The target was thiol reductase thioredoxin from Alteribacter, possibly a single domain of the protein, with the sequence: MIKQNRRTVVFVHTAMCGTCRLAERFLTIVEPMFENVTVVKADISFFPALAGEHKIESVPCVLYFIDGNRVDRQYAVHSVSYLYDTFSRFTTAKEDHT

The starting antibody Fv, with its heavy chain (HC) and light chain (LC) each numbered sequentially, was: VH: QVQLQQPGAELVKPGASVKLSCKASGYNFAYSFMHWVKQRPGHGLEWIGEILPIRGLTNYNEKIQKKATLTADKSSSTAFMQLSSLTSEDSAVYYCARDVELGYLDVWGAGTTVTVSS VL: DILLTQSPAILSVSPGERVSFSCRASQSIESSLHWYQQRTNGSPRLLIKYATTLESGIPSRFSGSGSGTDFTLSINSVESEDIANYYCQQVFGDPLTFGSGTKLEIK

Structure prediction before any mutation:
Amino acid sequence: MIKQNRRTVVFVHTAMCGTCRLAERFLTIVEPMFENVTVVKADISFFPALAGEHKIESVPCVLYFIDGNRVDRQYAVHSVSYLYDTFSRFTTAKEDHT
Amino acid sequence: QVQLQQPGAELVKPGASVKLSCKASGYNFAYSFMHWVKQRPGHGLEWIGEILPIRGLTNYNEKIQKKATLTADKSSSTAFMQLSSLTSEDSAVYYCARDVELGYLDVWGAGTTVTVSS
Amino acid sequence: DILLTQSPAILSVSPGERVSFSCRASQSIESSLHWYQQRTNGSPRLLIKYATTLESGIPSRFSGSGSGTDFTLSINSVESEDIANYYCQQVFGDPLTFGSGTKLEIK
């Protein structure tokens, strides 16, 4: 039996960031459109190691993980439509199985 | 045509509760934020809070006394605000307003005038 | 909370004159500021979004400028239909807040 990999989206943000607030609102709208995706938030000021590990150069930043492996990193979160398209591709990606 | 329909008036006694409705049409109700705004004469506009109907997710103005409970019924495309423990200071016009995604309120209801009178 | 101070409280001008409305934020809000018009007995109407962007269907005599803490709404030639109260709103931080408003009167 083939099981779909666990899909996690990490929203990397900080306080006092207008574009982060908008990106969060866009993610809040898009998340319920996809049943197999979990969105979690990370305030970069509390997780500085995350910035080094994933080469995060600015916020907002959205990290896409399949089964714990980062498969994408995105800074340009301009609209709900943009995120919907990204989530659609992210949720239809095929994975190797064993 | 996008529309938000609100009842025109509600008369209530002090200490009672009232549930205000806002019926939406002409857009995807579940996936847009609905805001509620209070306007008392002489006090301008005061943001009460917002709800995203698909999630039932609410965000309230923590600065003011908590009077409001926001809910939404996706099947009827109707947002609700229940106001409790009413006093004369709650006499106001209450608006619902749509926010598609960018934080600005592009469509407003006509408002419901709530009068709290003994 | 982010305080929006609107001045003056009342503007009184003749038809055809240029007017400007001021909105000052208590801290930087970048460009996260919107302008609304409310005519007597009417609901608020969105005019300007994100400080400078004119809403669809709003006459081009309206314009917005500013960023950070100081914002301006302008009408380059006032018409009698512009009699209203004008409110700014910030969406940079919670709670969302409105300015106290400026009333425009036409002589």
């Amino acid at each position: 039996m083939i099981k779909q990999n666990r899909r996690t989206v990490v929203f990397v943000h900080t306080a006092m960031c207008g574009t982060c607030r908008l990106a969060e609102r866009f993610l809040t709208i898009v998340e319920p459109m996809f049943e197999n995706v979990t969105v979690v938030k990370a305030d970069i000021s509390f997780f500085p190691a995350l910035a080094g590990e994933h080469k995060i150069e600015s916020v907002p930043c959205v990290l896409y993980f399949i089964d714990g492996n980062r498969v994408d990193r995105q800074y340009a979160v301009h609209s709900v439509s943009y995120l919907y398209d990204t989530f659609s591709r992210f949720t239809t990606a095929k994975e190797d199985h064993t | 045509q996008v529309q938000l329909q609100q009842p025109g008036a509600e008369l209530v006694k002090p200490g009672a509760s009232v549930k205000l409705s806002c019926k939406a049409s002409g857009y995807n109700f579940a996936y847009s934020f609905m805001h509620w705004v209070k306007q008392r004469p002489g006090h301008g506009l005061e943001w009460i809070g917002e709800i995203l109907p698909i999630r039932g997710l609410t965000n309230y103005n923590e600065k003011i006394q908590k009077k409001a409970t926001l809910t939404a019924d996706k099947s009827s495309s109707t947002a609700f605000m229940q106001l409790s423990s009413l006093t004369s200071e709650d006499s106001a016009v209450y608006y619902c307003a749509r926010d598609v995604e960018l934080g600005y309120l592009d469509v407003w209801g006509a408002g419901t005038t709530v009068t709290v009178s003994s | 909370d982010i305080l929006l101070t609107q001045s003056p409280a009342i503007l009184s001008v003749s038809p055809g004159e240029r007017v400007s409305f001021s909105c000052r934020a208590s801290q930087s809000i970048e460009s996260s500021l919107h302008w609304y018009q409310q005519r007597t007995n009417g609901s608020p109407r969105l005019l300007i979004k994100y400080a400078t962007t004119l809403e669809s269907g709003i006459p081009s005599r309206f314009s917005g400028s500013g960023s950070g803490t100081d914002f301006t709404l302008s009408i380059n030639s006032v018409e009698s239909e512009d009699i209203a109260n004008y409110y700014c709103q910030q969406v940079f931080g919670d709670p969302l807040t409105f300015g106290s408003g400026t009333k425009l009167e036409i002589k």

All binding outcomes below were judged from the interfaces of predicted structures, so both were computed rather than measured.

The first mutant, LC V91A, had much weaker predicted binding than the starting design. LC V91, in CDR-L3, had hydrogen-bonded to target R21 through its backbone. Alanine can make the same bond, so the valine side chain may have helped hold the loop in shape, but the mutant could not be placed reliably on the target to check this.

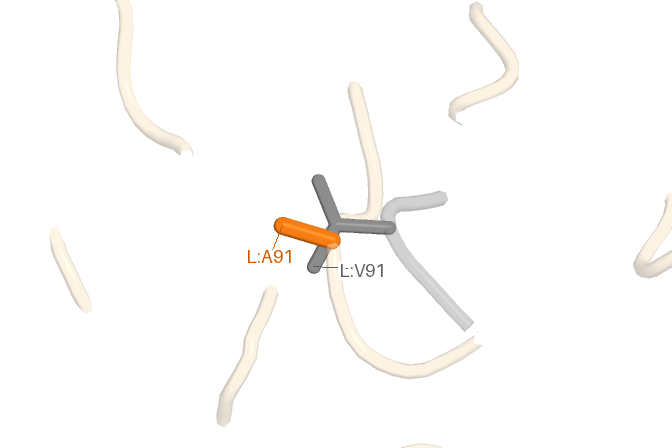
LC V91A, with no target residue near enough to draw; in the close-ups, old side chains are gray, new ones orange and target residues blue. These views use one predicted model apiece and draw its polar contacts as dashes; some don't hold up in repeat predictions, and the text doesn't count them.

With the neighbouring swap LC F92M, predicted affinity fell steeply. The phenylalanine had rested against target M16 and G18, where a loop meets a helix. Methionine is also hydrophobic, but its flexible chain may have been a poor substitute for a flat ring. Its own contacts remained uncertain.

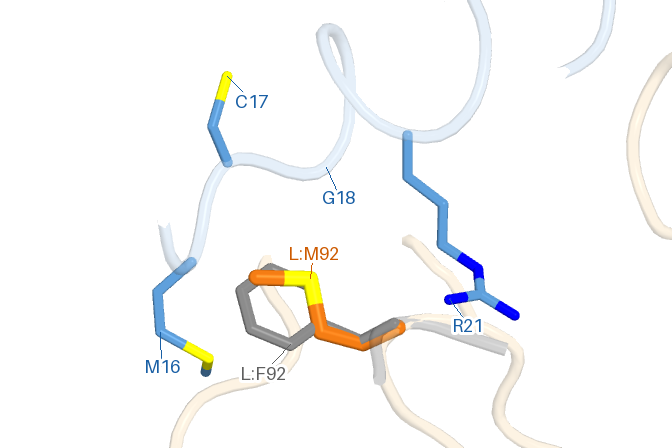
LC F92M beside target M16, C17, G18 and R21.

Together, HC E50Y and LC L96V were predicted to destabilize the complex severely. HC E50, in CDR-H2, had formed a salt bridge with target R25, whereas LC L96, in CDR-L3, only grazed target R21. Removing the negative charge was the likelier cause, although the swaps were made jointly and no dependable binding mode emerged.

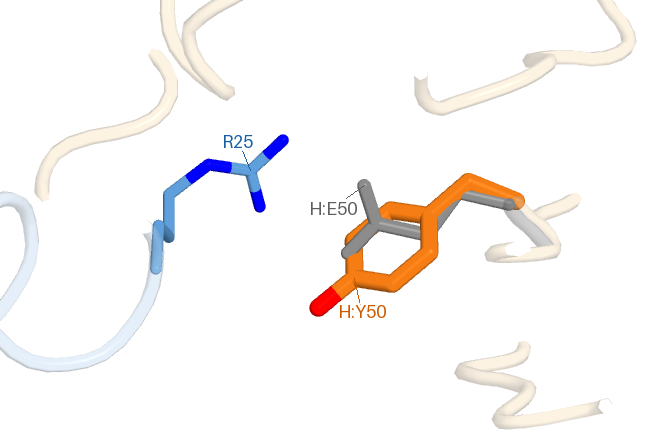
HC E50Y and target R25, with the mutant superimposed on the earlier design's pose.

Predicted binding was also far weaker for LC E30G. This CDR-L1 glutamate had made a hydrogen bond to the backbone of target G18. Glycine has no side chain to accept such a bond and tends to loosen a loop. Either effect could have contributed, as the model did not settle on a clear arrangement.

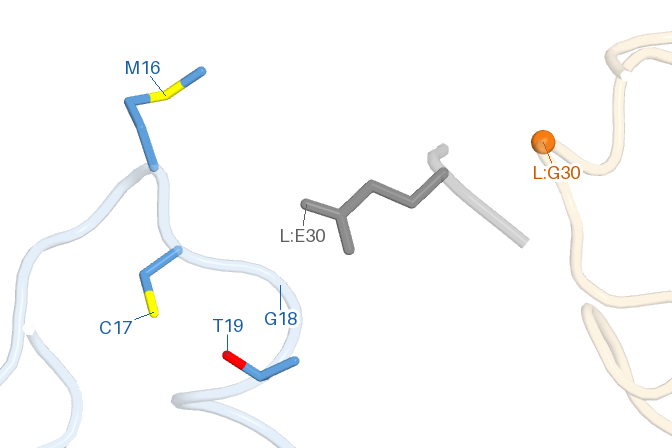
LC E30G near target M16, C17, G18 and T19.

The conservative swap HC E50D gave much lower predicted affinity. Aspartate keeps the charge of glutamate but is one methylene group shorter. The mutant's placement was uncertain, yet the result suggested that the salt bridge to target R25 depended on reach as well as charge.

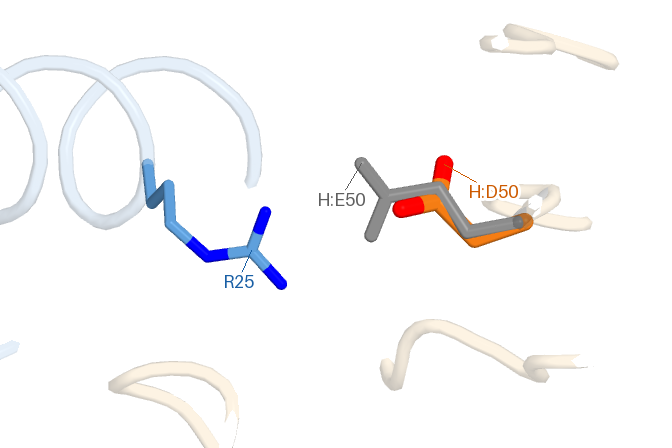
HC E50D and target R25, with the mutant overlaid on the earlier design's pose.

In CDR-H3, HC L102W was predicted to destabilize the complex greatly. The leucine had lain against target F26. Tryptophan might in principle stack on that ring, but it is much bulkier and may not have fitted. No trustworthy structure was obtained, and the starting design remained the incumbent.

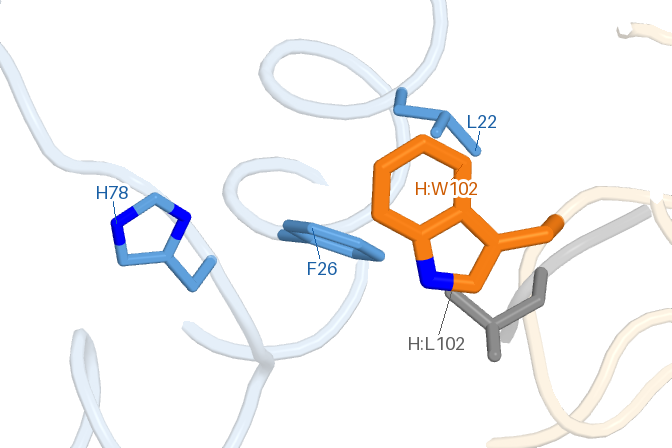
HC L102W near target L22, F26 and H78, with the mutant placed on the earlier design's pose.

Predicted affinity rose sharply with LC S32F and LC G93S, and this double mutant became the incumbent. LC S32, in CDR-L1, had made no consistent contact, whereas phenylalanine packed against target G18 and T19. LC position 93, in CDR-L3, only brushed target R21 before and after. The CDR-H3 contacts also changed: HC E101 gave up packing on target V80 and gained a backbone hydrogen bond to target R25, while HC L102 moved from target F26 to R21 and L22. A ring covering the helix surface left open by the small G18 was a plausible source of the gain, but neither swap was tested alone.

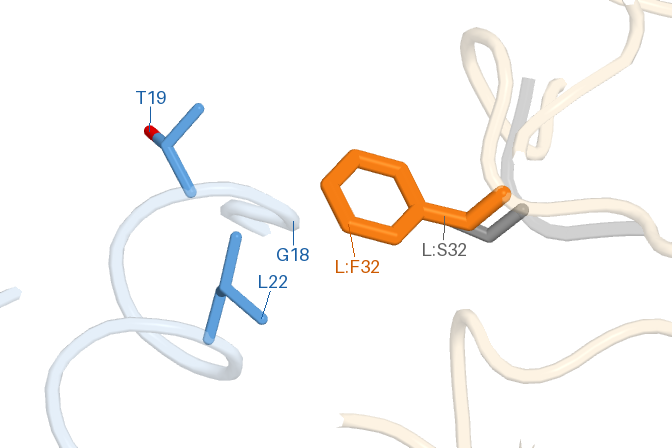
LC S32F with target G18, T19 and L22.

Adding HC Y31L and LC Y50V made predicted binding much weaker than the incumbent's. HC Y31, in CDR-H1, had packed on target P32 and M33, but the binder shifted and the leucine lay against target S81 and Y84. LC Y50, in CDR-L2, had lightly touched target L22, and valine kept no regular contact. HC F33, L52 and I54 lost their packing on target I29, T28 and P32, respectively, and the latter two found other partners. One or both tyrosines had apparently helped keep the binder aligned on this helical surface.

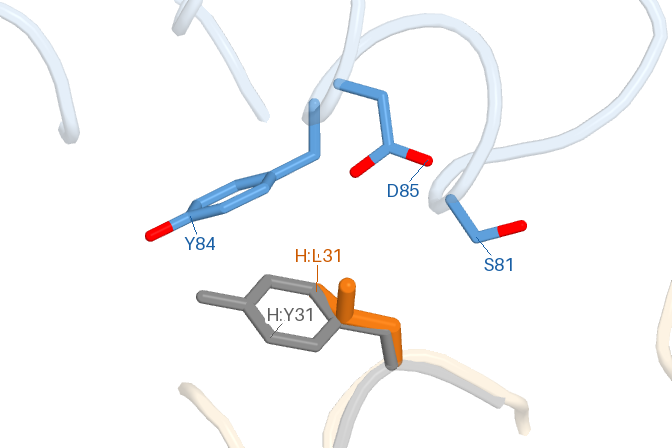
HC Y31L near target S81, Y84 and D85, with the previous binder superimposed on the new pose.

HC G103L was predicted to stabilize the complex, a clear gain that made it the incumbent. This CDR-H3 glycine had scarcely reached target R25, whereas leucine packed against target R21, L22 and R25. It probably filled vacant space, since the aliphatic stems of arginines can join a leucine in a hydrophobic patch. HC L102 left target R21 and L22 and returned to F26. HC E101 lost its backbone bond to target R25 but packed on target V80 again and hydrogen-bonded to its backbone.

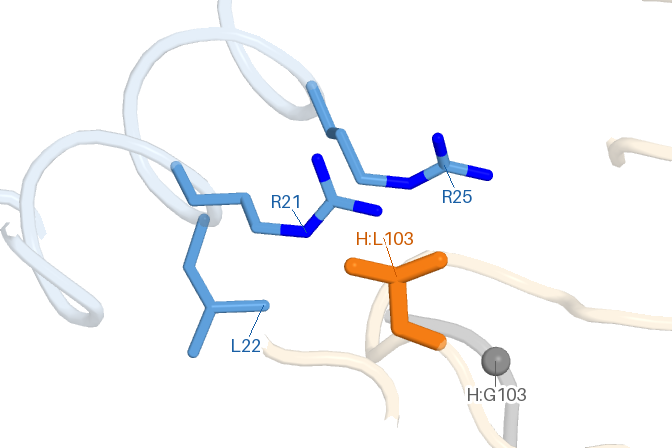
HC G103L with target R21, L22 and R25.

Predicted affinity was essentially unchanged by LC L96M, and the incumbent was retained. Leucine and methionine each made only marginal contact with target R21, so this position appeared to tolerate a hydrophobic side chain of similar size without gaining from it.

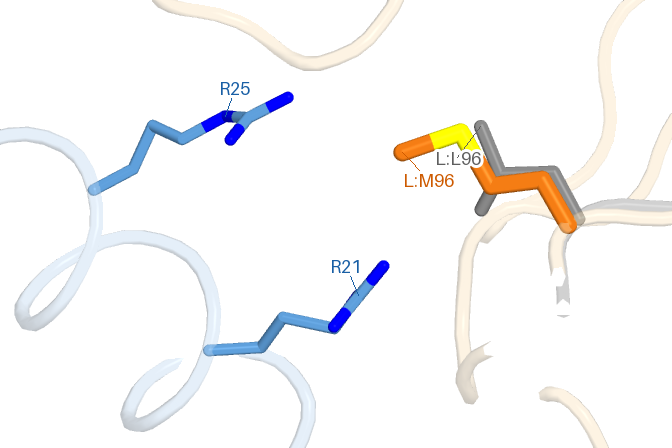
LC L96M near target R21 and R25.

The pair HC F33L and LC F92Y led to far lower predicted affinity. HC F33, in CDR-H1, had covered target R25 and I29, but leucine reached only I29. Tyrosine at LC 92 preserved the backbone hydrogen bond to target R21 but lost the packing on M16 and G18. HC Y31 and L52 also parted from target I29, and HC R55 lost its hydrogen bond to the backbone of target T28. Both sites thus lost packing, and the cost could not be assigned to either alone.

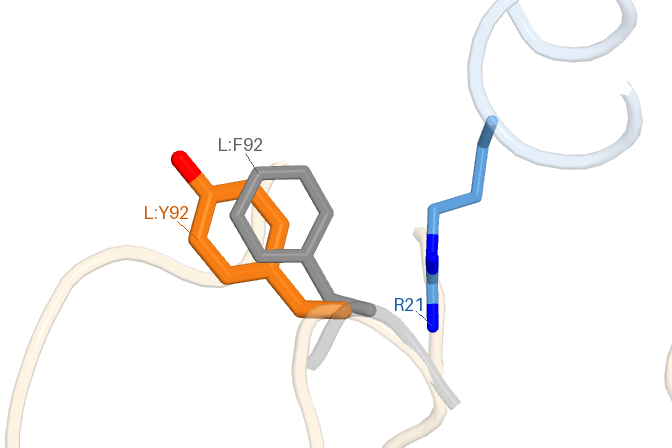
LC F92Y and target R21, with the previous binder overlaid on the new pose.

For HC Y31H with LC D94F, predicted binding was again much weaker. In the incumbent, HC Y31 packed on target I29 and M33, and LC D94, in CDR-L3, formed a salt bridge with target R21. Histidine offers a smaller, more polar ring, and phenylalanine cannot pair with a positive charge. Either could have been responsible, and the modelled complex was too uncertain to distinguish them.

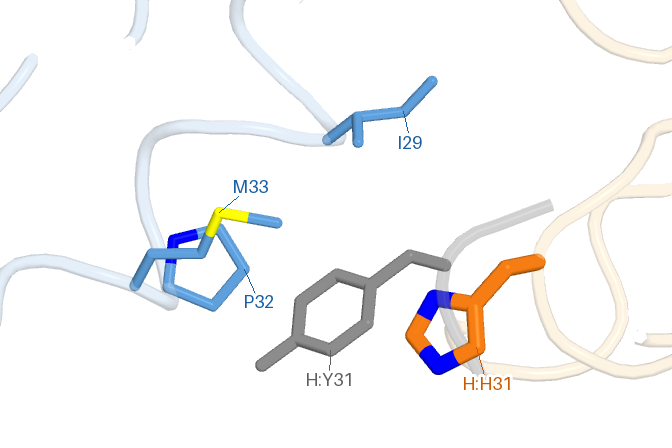
HC Y31H near target I29, P32 and M33.

On its own, HC Y31W caused a large fall in predicted affinity. Tryptophan kept the contacts with target I29 and M33 and added P32, while LC F32 and Y50 gained packing on target T19 and L22, respectively. However, HC I54 lost target P32, and LC F92 lost its backbone bond to target R21. The larger ring may have displaced its neighbour and disturbed the overall fit, though these changes did not fully explain so large a loss.

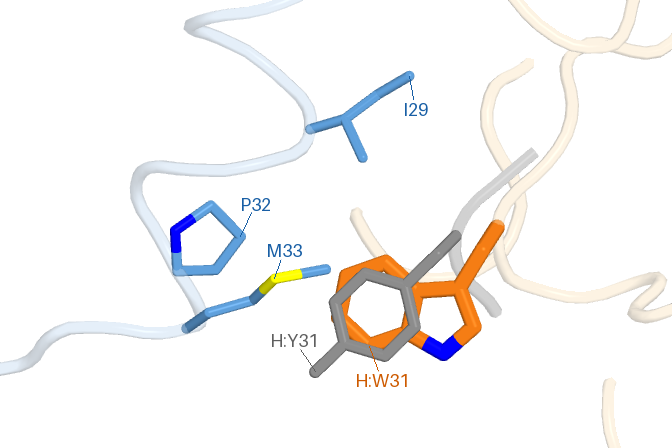
HC Y31W with target I29, P32 and M33.

HC L52Y, in CDR-H2, was predicted to destabilize the complex substantially. Like leucine, tyrosine packed on target T28 and I29. New contacts appeared between HC F33 and target T28 and between LC F32 and target T19, along with a salt bridge from HC E50 to target R21. Yet HC Y31 lost target I29 and M33, and HC I54 lost target P32. The extra bulk seemed to push these neighbours off the hydrophobic patch, at a cost the new contacts did not repay.

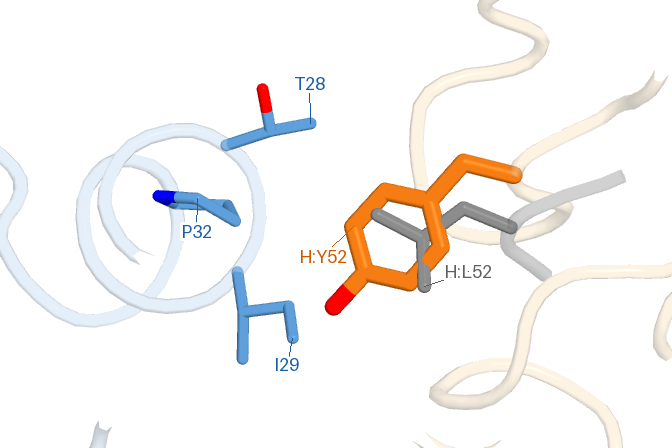
HC L52Y with target T28, I29 and P32.

Reversing a charge with HC E101R left predicted affinity much lower. Arginine kept the glutamate's packing on target F26 and V80 and extended it to I29, but the hydrogen bond to the V80 backbone disappeared, as did the bond from LC F92 to target R21. The site probably suited a hydrogen-bond acceptor, and a positive charge may also have been unfavorable on a face presenting two arginines.

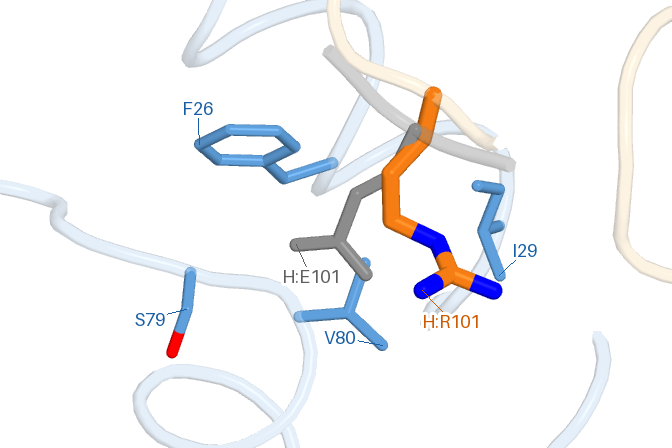
HC E101R with target F26, I29, S79 and V80.

The best design overall carried LC S32F, LC G93S and HC G103L. It had a confidently modelled interface and far stronger predicted binding than the starting design, and its sequence was: VH: QVQLQQPGAELVKPGASVKLSCKASGYNFAYSFMHWVKQRPGHGLEWIGEILPIRGLTNYNEKIQKKATLTADKSSSTAFMQLSSLTSEDSAVYYCARDVELLYLDVWGAGTTVTVSS VL: DILLTQSPAILSVSPGERVSFSCRASQSIESFLHWYQQRTNGSPRLLIKYATTLESGIPSRFSGSGSGTDFTLSINSVESEDIANYYCQQVFSDPLTFGSGTKLEIK

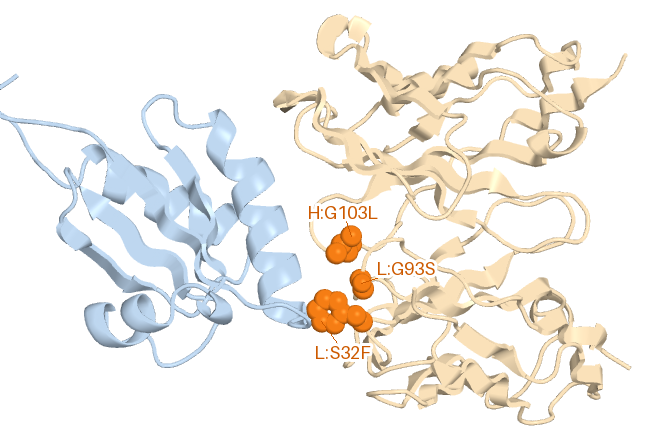
The final complex, with the target in pale blue, the binder in pale orange and side chains that differ from the start as orange spheres.

For this target, the predictions favored acidic side chains around the two helical arginines: LC D94 at target R21, and HC D99 and a full-length glutamate at HC 50 at target R25. They also favored glutamates at LC 30 and HC 101, bonding to the backbones of target G18 and V80, and valine at LC 91, whose backbone bonded to target R21. HC R55 paired with target E31 throughout the starting and final designs' contacts but was never varied.

Around these polar contacts, the preference was for closely fitted hydrophobic groups. Phenylalanines at LC 32 and 92 covered the area around target G18, and leucines at HC 102 and 103 met target F26 and the R21, L22 and R25 patch. HC Y31, F33, L52 and I54 covered the stretch from target R25 to M33. Predicted binding improved when small residues with little contact gave way to hydrophobic ones that reached the helix. The predictions argued against shortening, removing or reversing the acids, against trimming or substituting the rings already in contact, and against placing larger aromatics at HC 31, 52 or 102.